# Side-chain replacements in a nanobody directed at a HicB-like antitoxin

The target was the HicB-like antitoxin of toxin-antitoxin system domain-containing protein.

Target sequence: MVYPAILEPNGVGGYTARFSDVPEAITEGATREEALANAADALEVALLGRMKDGQDIPPASKGETLVAIPAQAAAKLAFYQAFRASGLSRAALARKIDRDEAEVRRMLDPYHATKLINLDEAMHALGMRLVVSSEVA

Starting nanobody, numbered sequentially along the chain: DVQLVESGGGLVQPGGSLRLSCVASGFDFRFNVMGWVRQAPGKGLEWVSEIFLRGFTKYADSVKGRFAISRDNAKNTLYLQMNRLKPEDTAVYYCARGEYAGFKIDYAGQGTQVTVSS

This is the structural model for those sequences.
């Protein structure tokens, strides 16, 4: 999951970083590198917050300065999006993956650490596959 | 059950320093925004500082440059280093768990008293 950031000088020797797609994710830093690291942290928090509130995850615009969130958060958000798109209830998904509804609720809690193998199993039950790739940083 | 236990408050002269600690349990500390809020006598609750999942920090203007928030995820502990303390910093300081940026607190501890006076 990658979103374009907008870096601007903040007028005191540092930088402001923000995202047009995720406007609540605004940060600053003393250097370009620090501002981007802080932006990644704020972006993760903002997207997980949208997940917590049952909101849609906005699509990424095109841009030059791309900021990624950590893979675990990206996998949870991908599961959340697939679950919302499926129209299934938590109980229905729980039956499909042979788990209780409380486990599905925890998988949908952005602040609960869910093992990647469990996310992958749930994605499969939703008719999706989780695809992981890497790129030069 | 969620528990937040503050400590490190006390009486200090103006210009002094204190370090507050908050030990968290009952939730995954690593994946929660943590912060400090304070309540001065006869005043409402004032947001002081937040620290995000990976170490990004925010501060109220009144404490910026004097206070430093930090976290130790291995110890489930939140800290507030308070330097150059002023009488205006006198308050009960609460450790707080937030849901996301924007100062939405979903749980707070019982607090620790900080008193700055001559």
């Amino acid at each position: 999951m990658v979103y374009p950031a907008i870096l601007e000088p903040n007028g005191v020797g540092g930088y402001t970083a923000r995202f047009s797609d995720v406007p609540e994710a605004i940060t600053e830093g003393a250097t370009r590198e620090e501002a981007l690291a802080n932006a990644a942290d704020a972006l993760e928090v903002a997207l997980l917050g949208r997940m917590k509130d049952g909101q849609d995850i906005p699509p990424a615009s095109k841009g030059e300065t791309l900021v990624a969130i950590p893979a675990q958060a990206a996998a949870k958000l991908a599961f959340y999006q697939a679950f919302r798109a499926s129209g299934l209830s938590r109980a229905a998904l729980a039956r499909k993956i042979d788990r209780d509804e409380a486990e599905v609720r925890r998988m949908l809690d952005p602040y609960h650490a869910t093992k990647l193998i469990n996310l992958d199993e749930a994605m499969h039950a939703l008719g999706m596959r989780l695809v992981v790739s890497s790129e030069v940083a | 059950d969620v528990q937040l236990v503050e400590s490190g408050g006390g009486l200090v002269q103006p210009g002094g320093s204190l370090r507050l600690s908050c030990v968290a349990s009952g939730f995954d500390f690593r994946f929660n925004v943590m912060g400090w809020v304070r309540q001065a006598p006869g005043k409402g609750l004032e947001w002081v500082s937040e620290i995000f999942l990976r170490g990004f920090t925010k501060y109220a203007d009144s404490v910026k440059g004097r206070f430093a928030i930090s976290r130790d995820n291995a110890k489930n502990t939140l800290y507030l280093q308070m330097n150059r303390l002023k009488p205006e910093d006198t308050a009960v300081y609460y450790c707080a768990r937030g849901e996301y940026a924007g100062f939405k607190i979903d749980y707070a501890g019982q607090g620790t008293q900080v008193t700055v006076s001559s």

All structures and changes in binding described here were computed, and none was measured.

Step 1. The predicted outcome of L53F was a loss of binding, and the starting design remained the current lead. Binder Leu53 had rested against target Glu44 and Val45 and made a backbone hydrogen bond to Asp41. The phenylalanine variant could not be placed reliably, so its contacts offered no explanation.

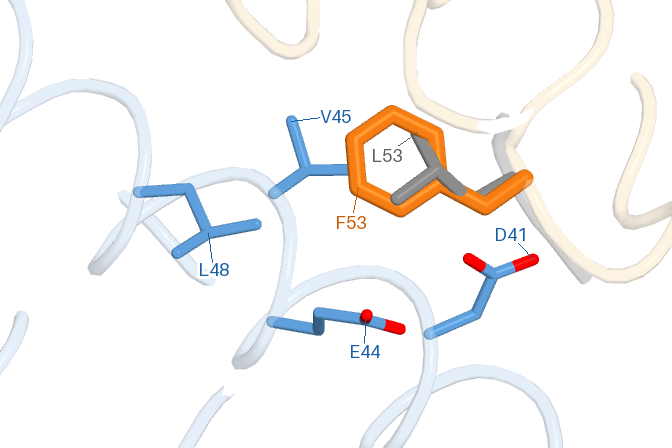
L53F, with the old side chain in gray, the new one in orange, and target Asp41, Glu44, Val45 and Leu48 in blue. The close-ups each come from a single predicted structure, whose polar contacts are dashed; the text counts only contacts that most of the models share.

Step 2. The G55N replacement seemed, in the model, to help greatly, and the variant became the current lead. Asparagine kept glycine's backbone hydrogen bond to target Asp41 and added a hydrogen bond to the backbone of target Ala37. Elsewhere, binder Asp28 engaged target His112 and Ala113, and binder Glu99 no longer lay near the like charge of target Asp53. The amide probably anchored its loop to the target helix, although the distant changes may also have contributed.

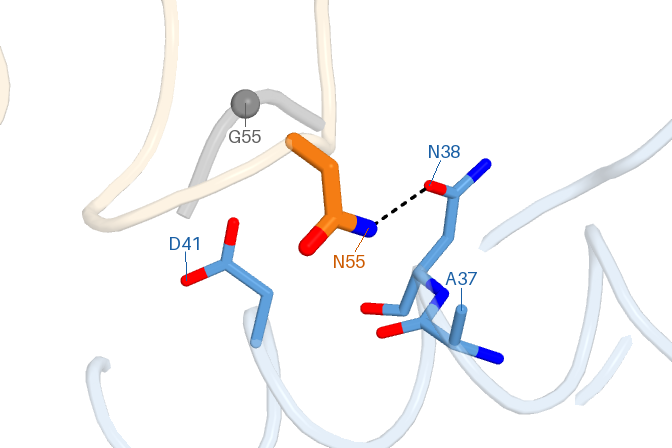
G55N beside target Ala37, Asn38 and Asp41.

Step 3. The L53F variant, now carrying Asn55, was predicted to bind less tightly than the current lead. Phe53 retained leucine's contacts and also reached target Leu48 and Tyr111. However, binder Phe52 lost its packing against target Asp41, and binder Tyr100 its backbone hydrogen bond to target Tyr111. In this background, the ring apparently gained contacts at the expense of other residues.

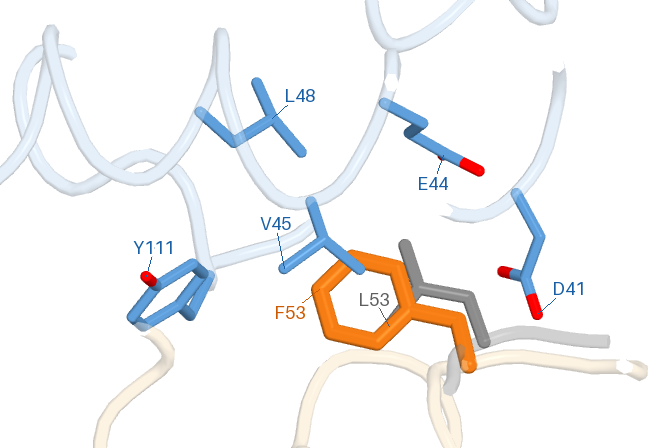
L53F with target Asp41, Glu44, Val45, Leu48 and Tyr111.

Step 4. After N55G and F56G, the modelled interface was plausibly much less stable. Binder Asn55 had bonded to the backbone of target Ala37, while binder Phe56 had lain against target Thr27, Asn38 and Asp41. No dependable binding geometry emerged. The glycines removed both side chains and may have loosened the loop, but their effects could not be separated.

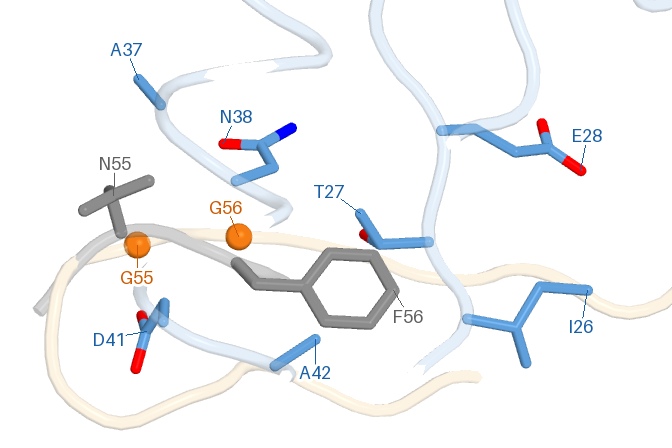
N55G and F56G near target Thr27, Ala37, Asn38 and Asp41.

Step 5. The computed outcome of N32R with L53F was a large loss of binding. Binder Asn32 had only grazed target Tyr111, whereas Arg32 formed a salt bridge with target Asp53. The nanobody sat differently, with Phe53 against target Glu24, Val45 and Ala46 and without its backbone bond to Asp41. The new charge pair apparently did not make up for this rearrangement.

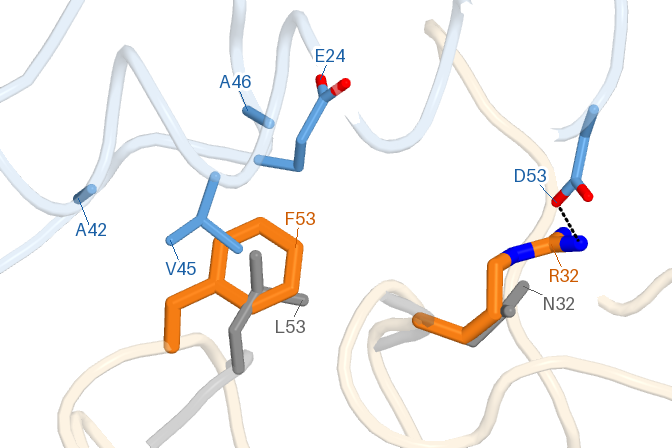
N32R and L53F, with the old binder superposed on the new pose, near target Glu24, Val45, Ala46 and Asp53.

Step 6. Together, F31I and F56N seemed to hurt predicted binding severely. Binder Phe31 had packed against target Gln72, Tyr111 and Ala113, and binder Phe56 against the separate patch around target Asn38. With both rings gone, the position of the nanobody was uncertain. Lost aromatic packing was a likely cause, though neither replacement could be singled out.

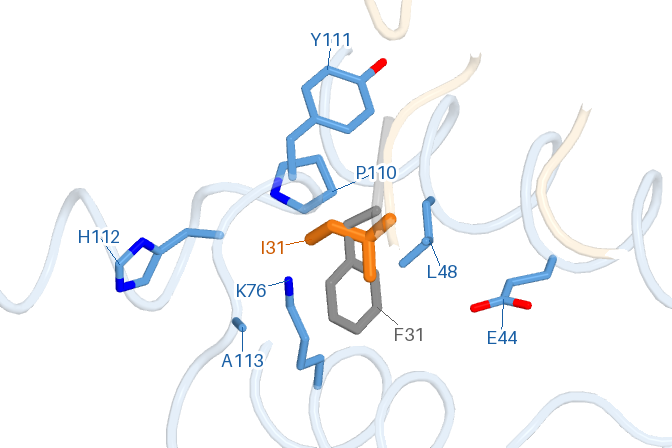
F31I, overlaid on the earlier pose, near target Leu48, Tyr111 and Ala113.

Step 7. The N55P variant was expected to bind far less tightly than the current lead, and it yielded no trustworthy complex. Binder Asn55 had hydrogen-bonded to target Ala37 and Asp41. Proline lacks both a side-chain amide and a backbone NH, and it restricts the chain's geometry, so it probably could not sustain that arrangement.

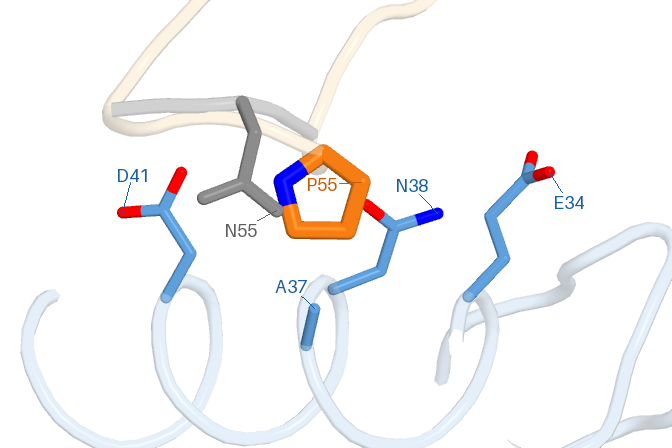
N55P, overlaid on the earlier pose, beside target Ala37, Asn38 and Asp41.

Step 8. With N32Y, the computed interface was plausibly less stable. Tyrosine packed against target Tyr111, which asparagine had merely brushed, but binder Asp28 lost its contacts with target His112 and its hydrogen bond to the backbone of Ala113. The added packing appeared to be worth less than the interactions given up nearby.

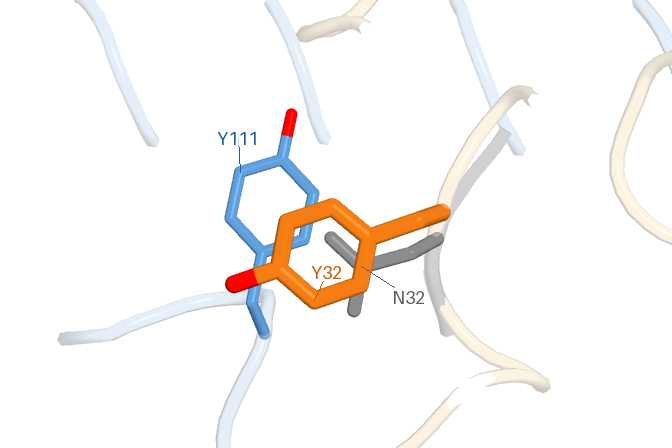
N32Y beside target Tyr111.

Step 9. The predicted result of F31D was a large loss of binding, with no well-defined placement on the target. Aspartate put a short, charged group where the binder's ring had met target Gln72, Tyr111 and Ala113. Because burying a carboxylate is costly, this single replacement suggested that the site preferred a large nonpolar side chain.

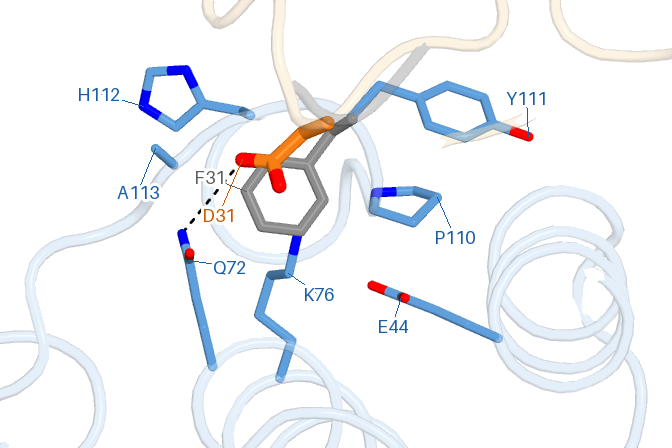
F31D among target Glu44, Gln72, Tyr111 and Ala113.

Step 10. The pair R30Y and F52Y seemed to help in the prediction, and both were carried into the current lead. Binder position 30 exchanged a salt bridge with target Glu44 for a light touch on Pro70. Binder Tyr52 covered target Asp41, Ala42 and Val45 as phenylalanine had, while binder Arg54 lost a hydrogen bond to the backbone of target Ala40. These contacts did not explain the gain, and neither replacement was tested alone.

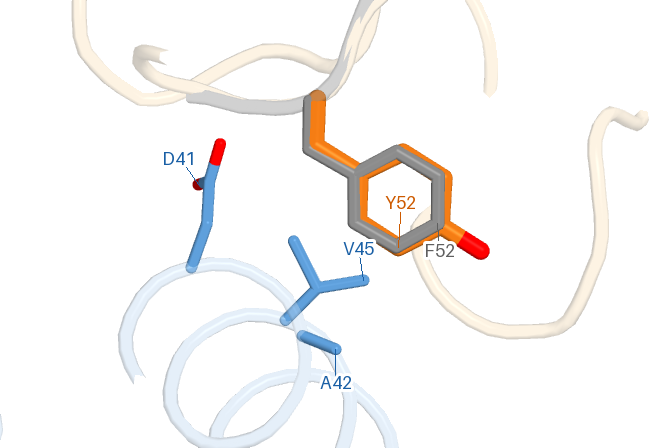
F52Y with target Asp41, Ala42 and Val45.

Step 11. The variant with L53K and Y100I was predicted to bind much less tightly than the current lead. Binder Tyr100 had spanned target Val45, Leu48, Gly49, Pro110 and Tyr111, with hydrogen bonds to Pro110 and Tyr111. The variant found no convincing orientation. Isoleucine lacked tyrosine's reach and lysine brought charge to a position facing target Val45, so either could have been responsible.

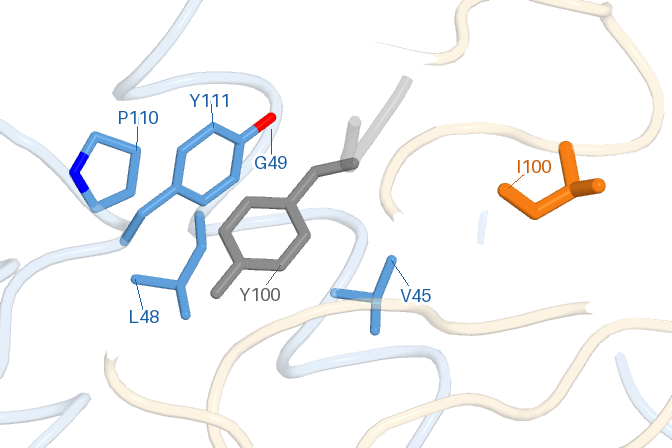
Y100I, overlaid on the earlier pose, near target Val45, Leu48, Pro110 and Tyr111.

Step 12. Following F56Q and Y100A, the modelled interface was plausibly far less stable, and its geometry was unresolved. The binder lost the ring that had covered target Thr27 and Asn38, along with the ring that had bridged the target's helix and Pro110 loop. Flexible glutamine and small alanine presumably could not supply equivalent surfaces, although the share of each was unknown.

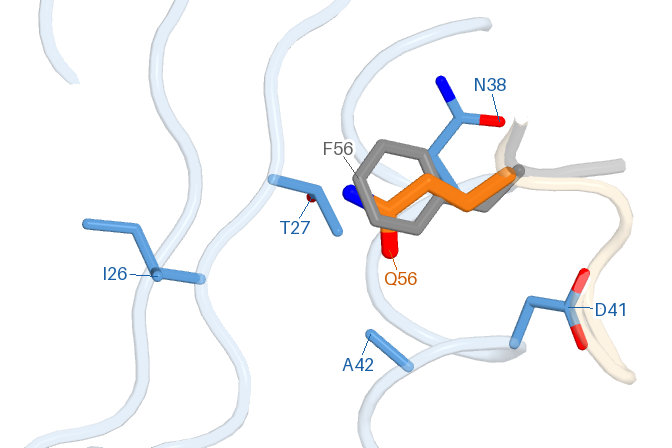
F56Q, overlaid on the earlier pose, near target Thr27, Asn38 and Asp41.

Step 13. The outcome of F31H with F56L was a steep fall in computed binding. Binder His31 kept contact with target Ala113 but relinquished Leu48, Gln72 and Tyr111. Binder Leu56 preserved phenylalanine's contacts and added target Ala42, although binder Arg54 stopped packing against target Asp41. The pattern pointed toward the more polar histidine without isolating it.

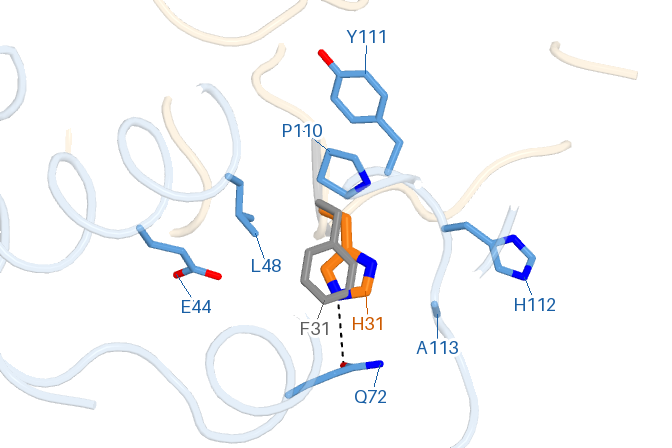
F31H with target Leu48, Gln72, Tyr111 and Ala113.

Step 14. In combination, R54W and Y100L seemed to hurt modelled binding greatly. Binder Arg54 had formed salt bridges with target Asp41 and Glu44, which neutral tryptophan could not reproduce, and leucine lacked the ring and hydroxyl of binder Tyr100. No reliable structure was obtained, and either loss may have mattered.

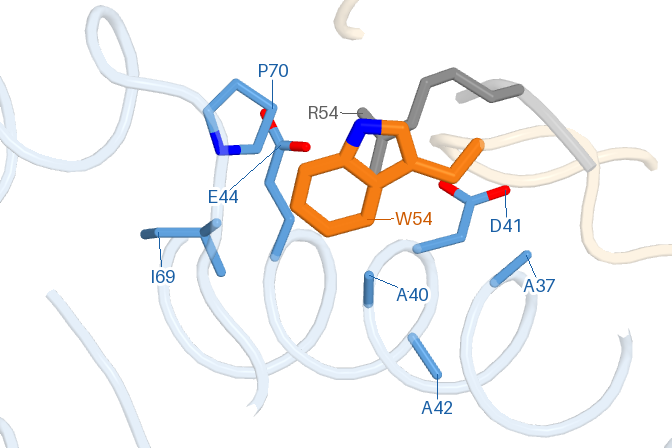
R54W, overlaid on the earlier pose, near target Asp41, Glu44 and Pro70.

Step 15. The variant bearing L53Y and F56H was expected to bind far more weakly than the current lead. Both replacements added polarity where the binder had used hydrocarbon side chains, against target Glu44 and Val45 and against target Thr27, Asn38 and Asp41, respectively. That may have impaired packing, but the complex was too uncertain to show it.

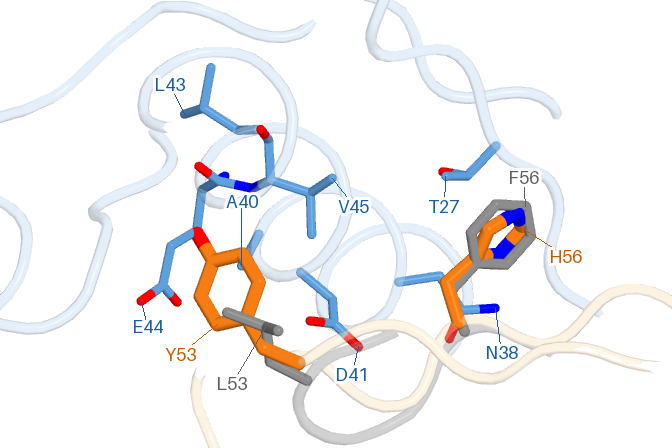
L53Y and F56H, overlaid on the earlier pose, near target Thr27, Asn38, Asp41, Glu44 and Val45.

Step 16. After L53F and Y100R, the predicted interface was plausibly about as stable as before, and the current lead was retained. Binder Arg100 traded tyrosine's contacts for a salt bridge with target Asp53, while binder Phe53 added target Tyr111 to leucine's contacts. Binder Tyr30 engaged target Glu44, and binder Arg54 regained its bond to target Ala40 but lost its salt bridge to Asp41. Binder Asp28 and Phe31 also lost some packing. Gains and losses appeared to cancel.

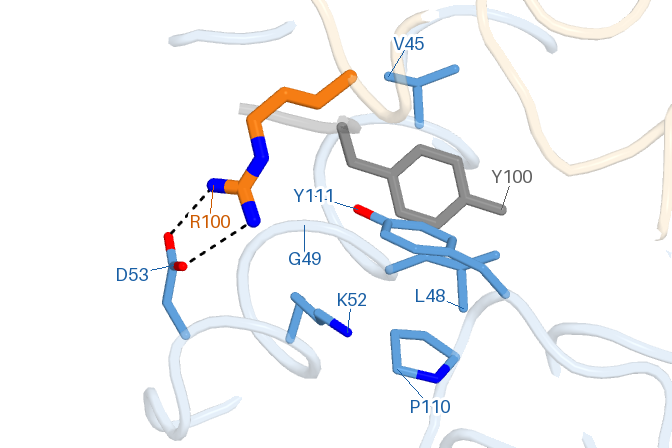
Y100R with target Val45, Leu48, Asp53, Pro110 and Tyr111.

Step 17. The predicted outcome of L53F with A101P was a gain in binding, and both replacements were kept. Binder Phe53 preserved leucine's contacts and added target Leu48, whereas binder Pro101, like alanine, made no persistent contact. Binder Tyr30 hydrogen-bonded to target Glu44, and binder Arg54 to the backbone of target Ala40. Binder Val33 left target Val45, and binder Tyr100 no longer packed against target Gly49 or Tyr111. Proline may have shaped its loop to accommodate Phe53, but L53F was never tested alone alongside Tyr30 and Tyr52, so the credit could not be assigned.

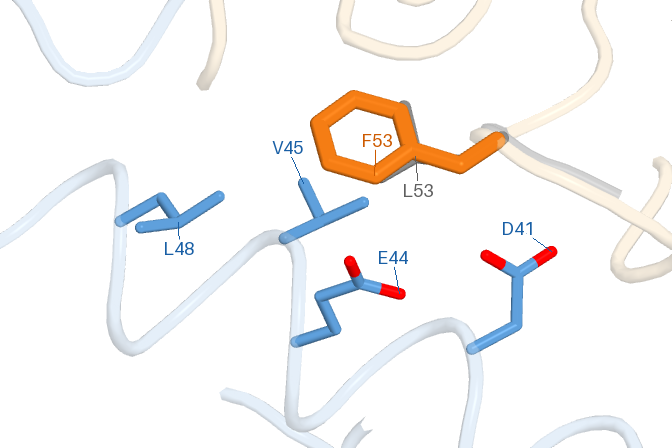
L53F beside target Asp41, Glu44, Val45 and Leu48.

The best design carried R30Y, F52Y, L53F, G55N and A101P. Its interface was modelled with confidence, and it was predicted to bind far better than the starting nanobody.

Final sequence: DVQLVESGGGLVQPGGSLRLSCVASGFDFYFNVMGWVRQAPGKGLEWVSEIYFRNFTKYADSVKGRFAISRDNAKNTLYLQMNRLKPEDTAVYYCARGEYPGFKIDYAGQGTQVTVSS

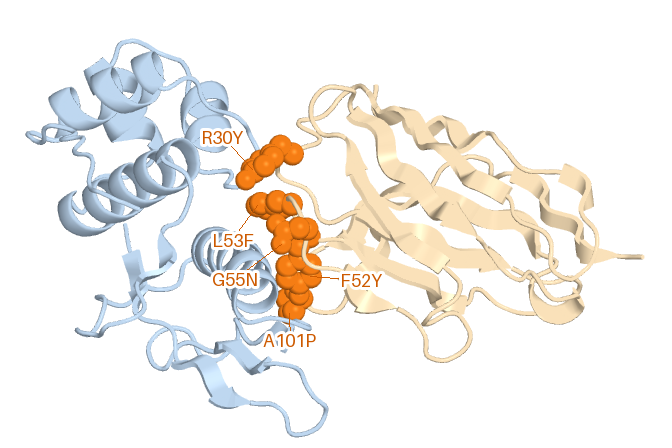
The final complex, with the target in pale blue, the binder in pale orange and side chains differing from the start as orange spheres.

Overall, the predictions favored a binder whose residues 52 to 56 gripped the target helix around Asp41. The preferred set comprised aromatic rings at 52 and 56, a hydrogen-bonding asparagine at 55, and arginine at 54 facing target Asp41 and Glu44. Binder position 53 suited a nonpolar side chain, with phenylalanine improving on leucine only in the company of other replacements. Around the target's Tyr111 loop, the models favored binder Phe31 for packing and Asp28 for hydrogen bonding, while binder Tyr30 and Tyr100 added contacts with the helix. They disfavored aspartate at binder position 31, glycine or proline at 55, and tyrosine at 32. Every pair that removed Phe56 or put an aliphatic residue at 100 also fared much worse, although those positions were never varied alone.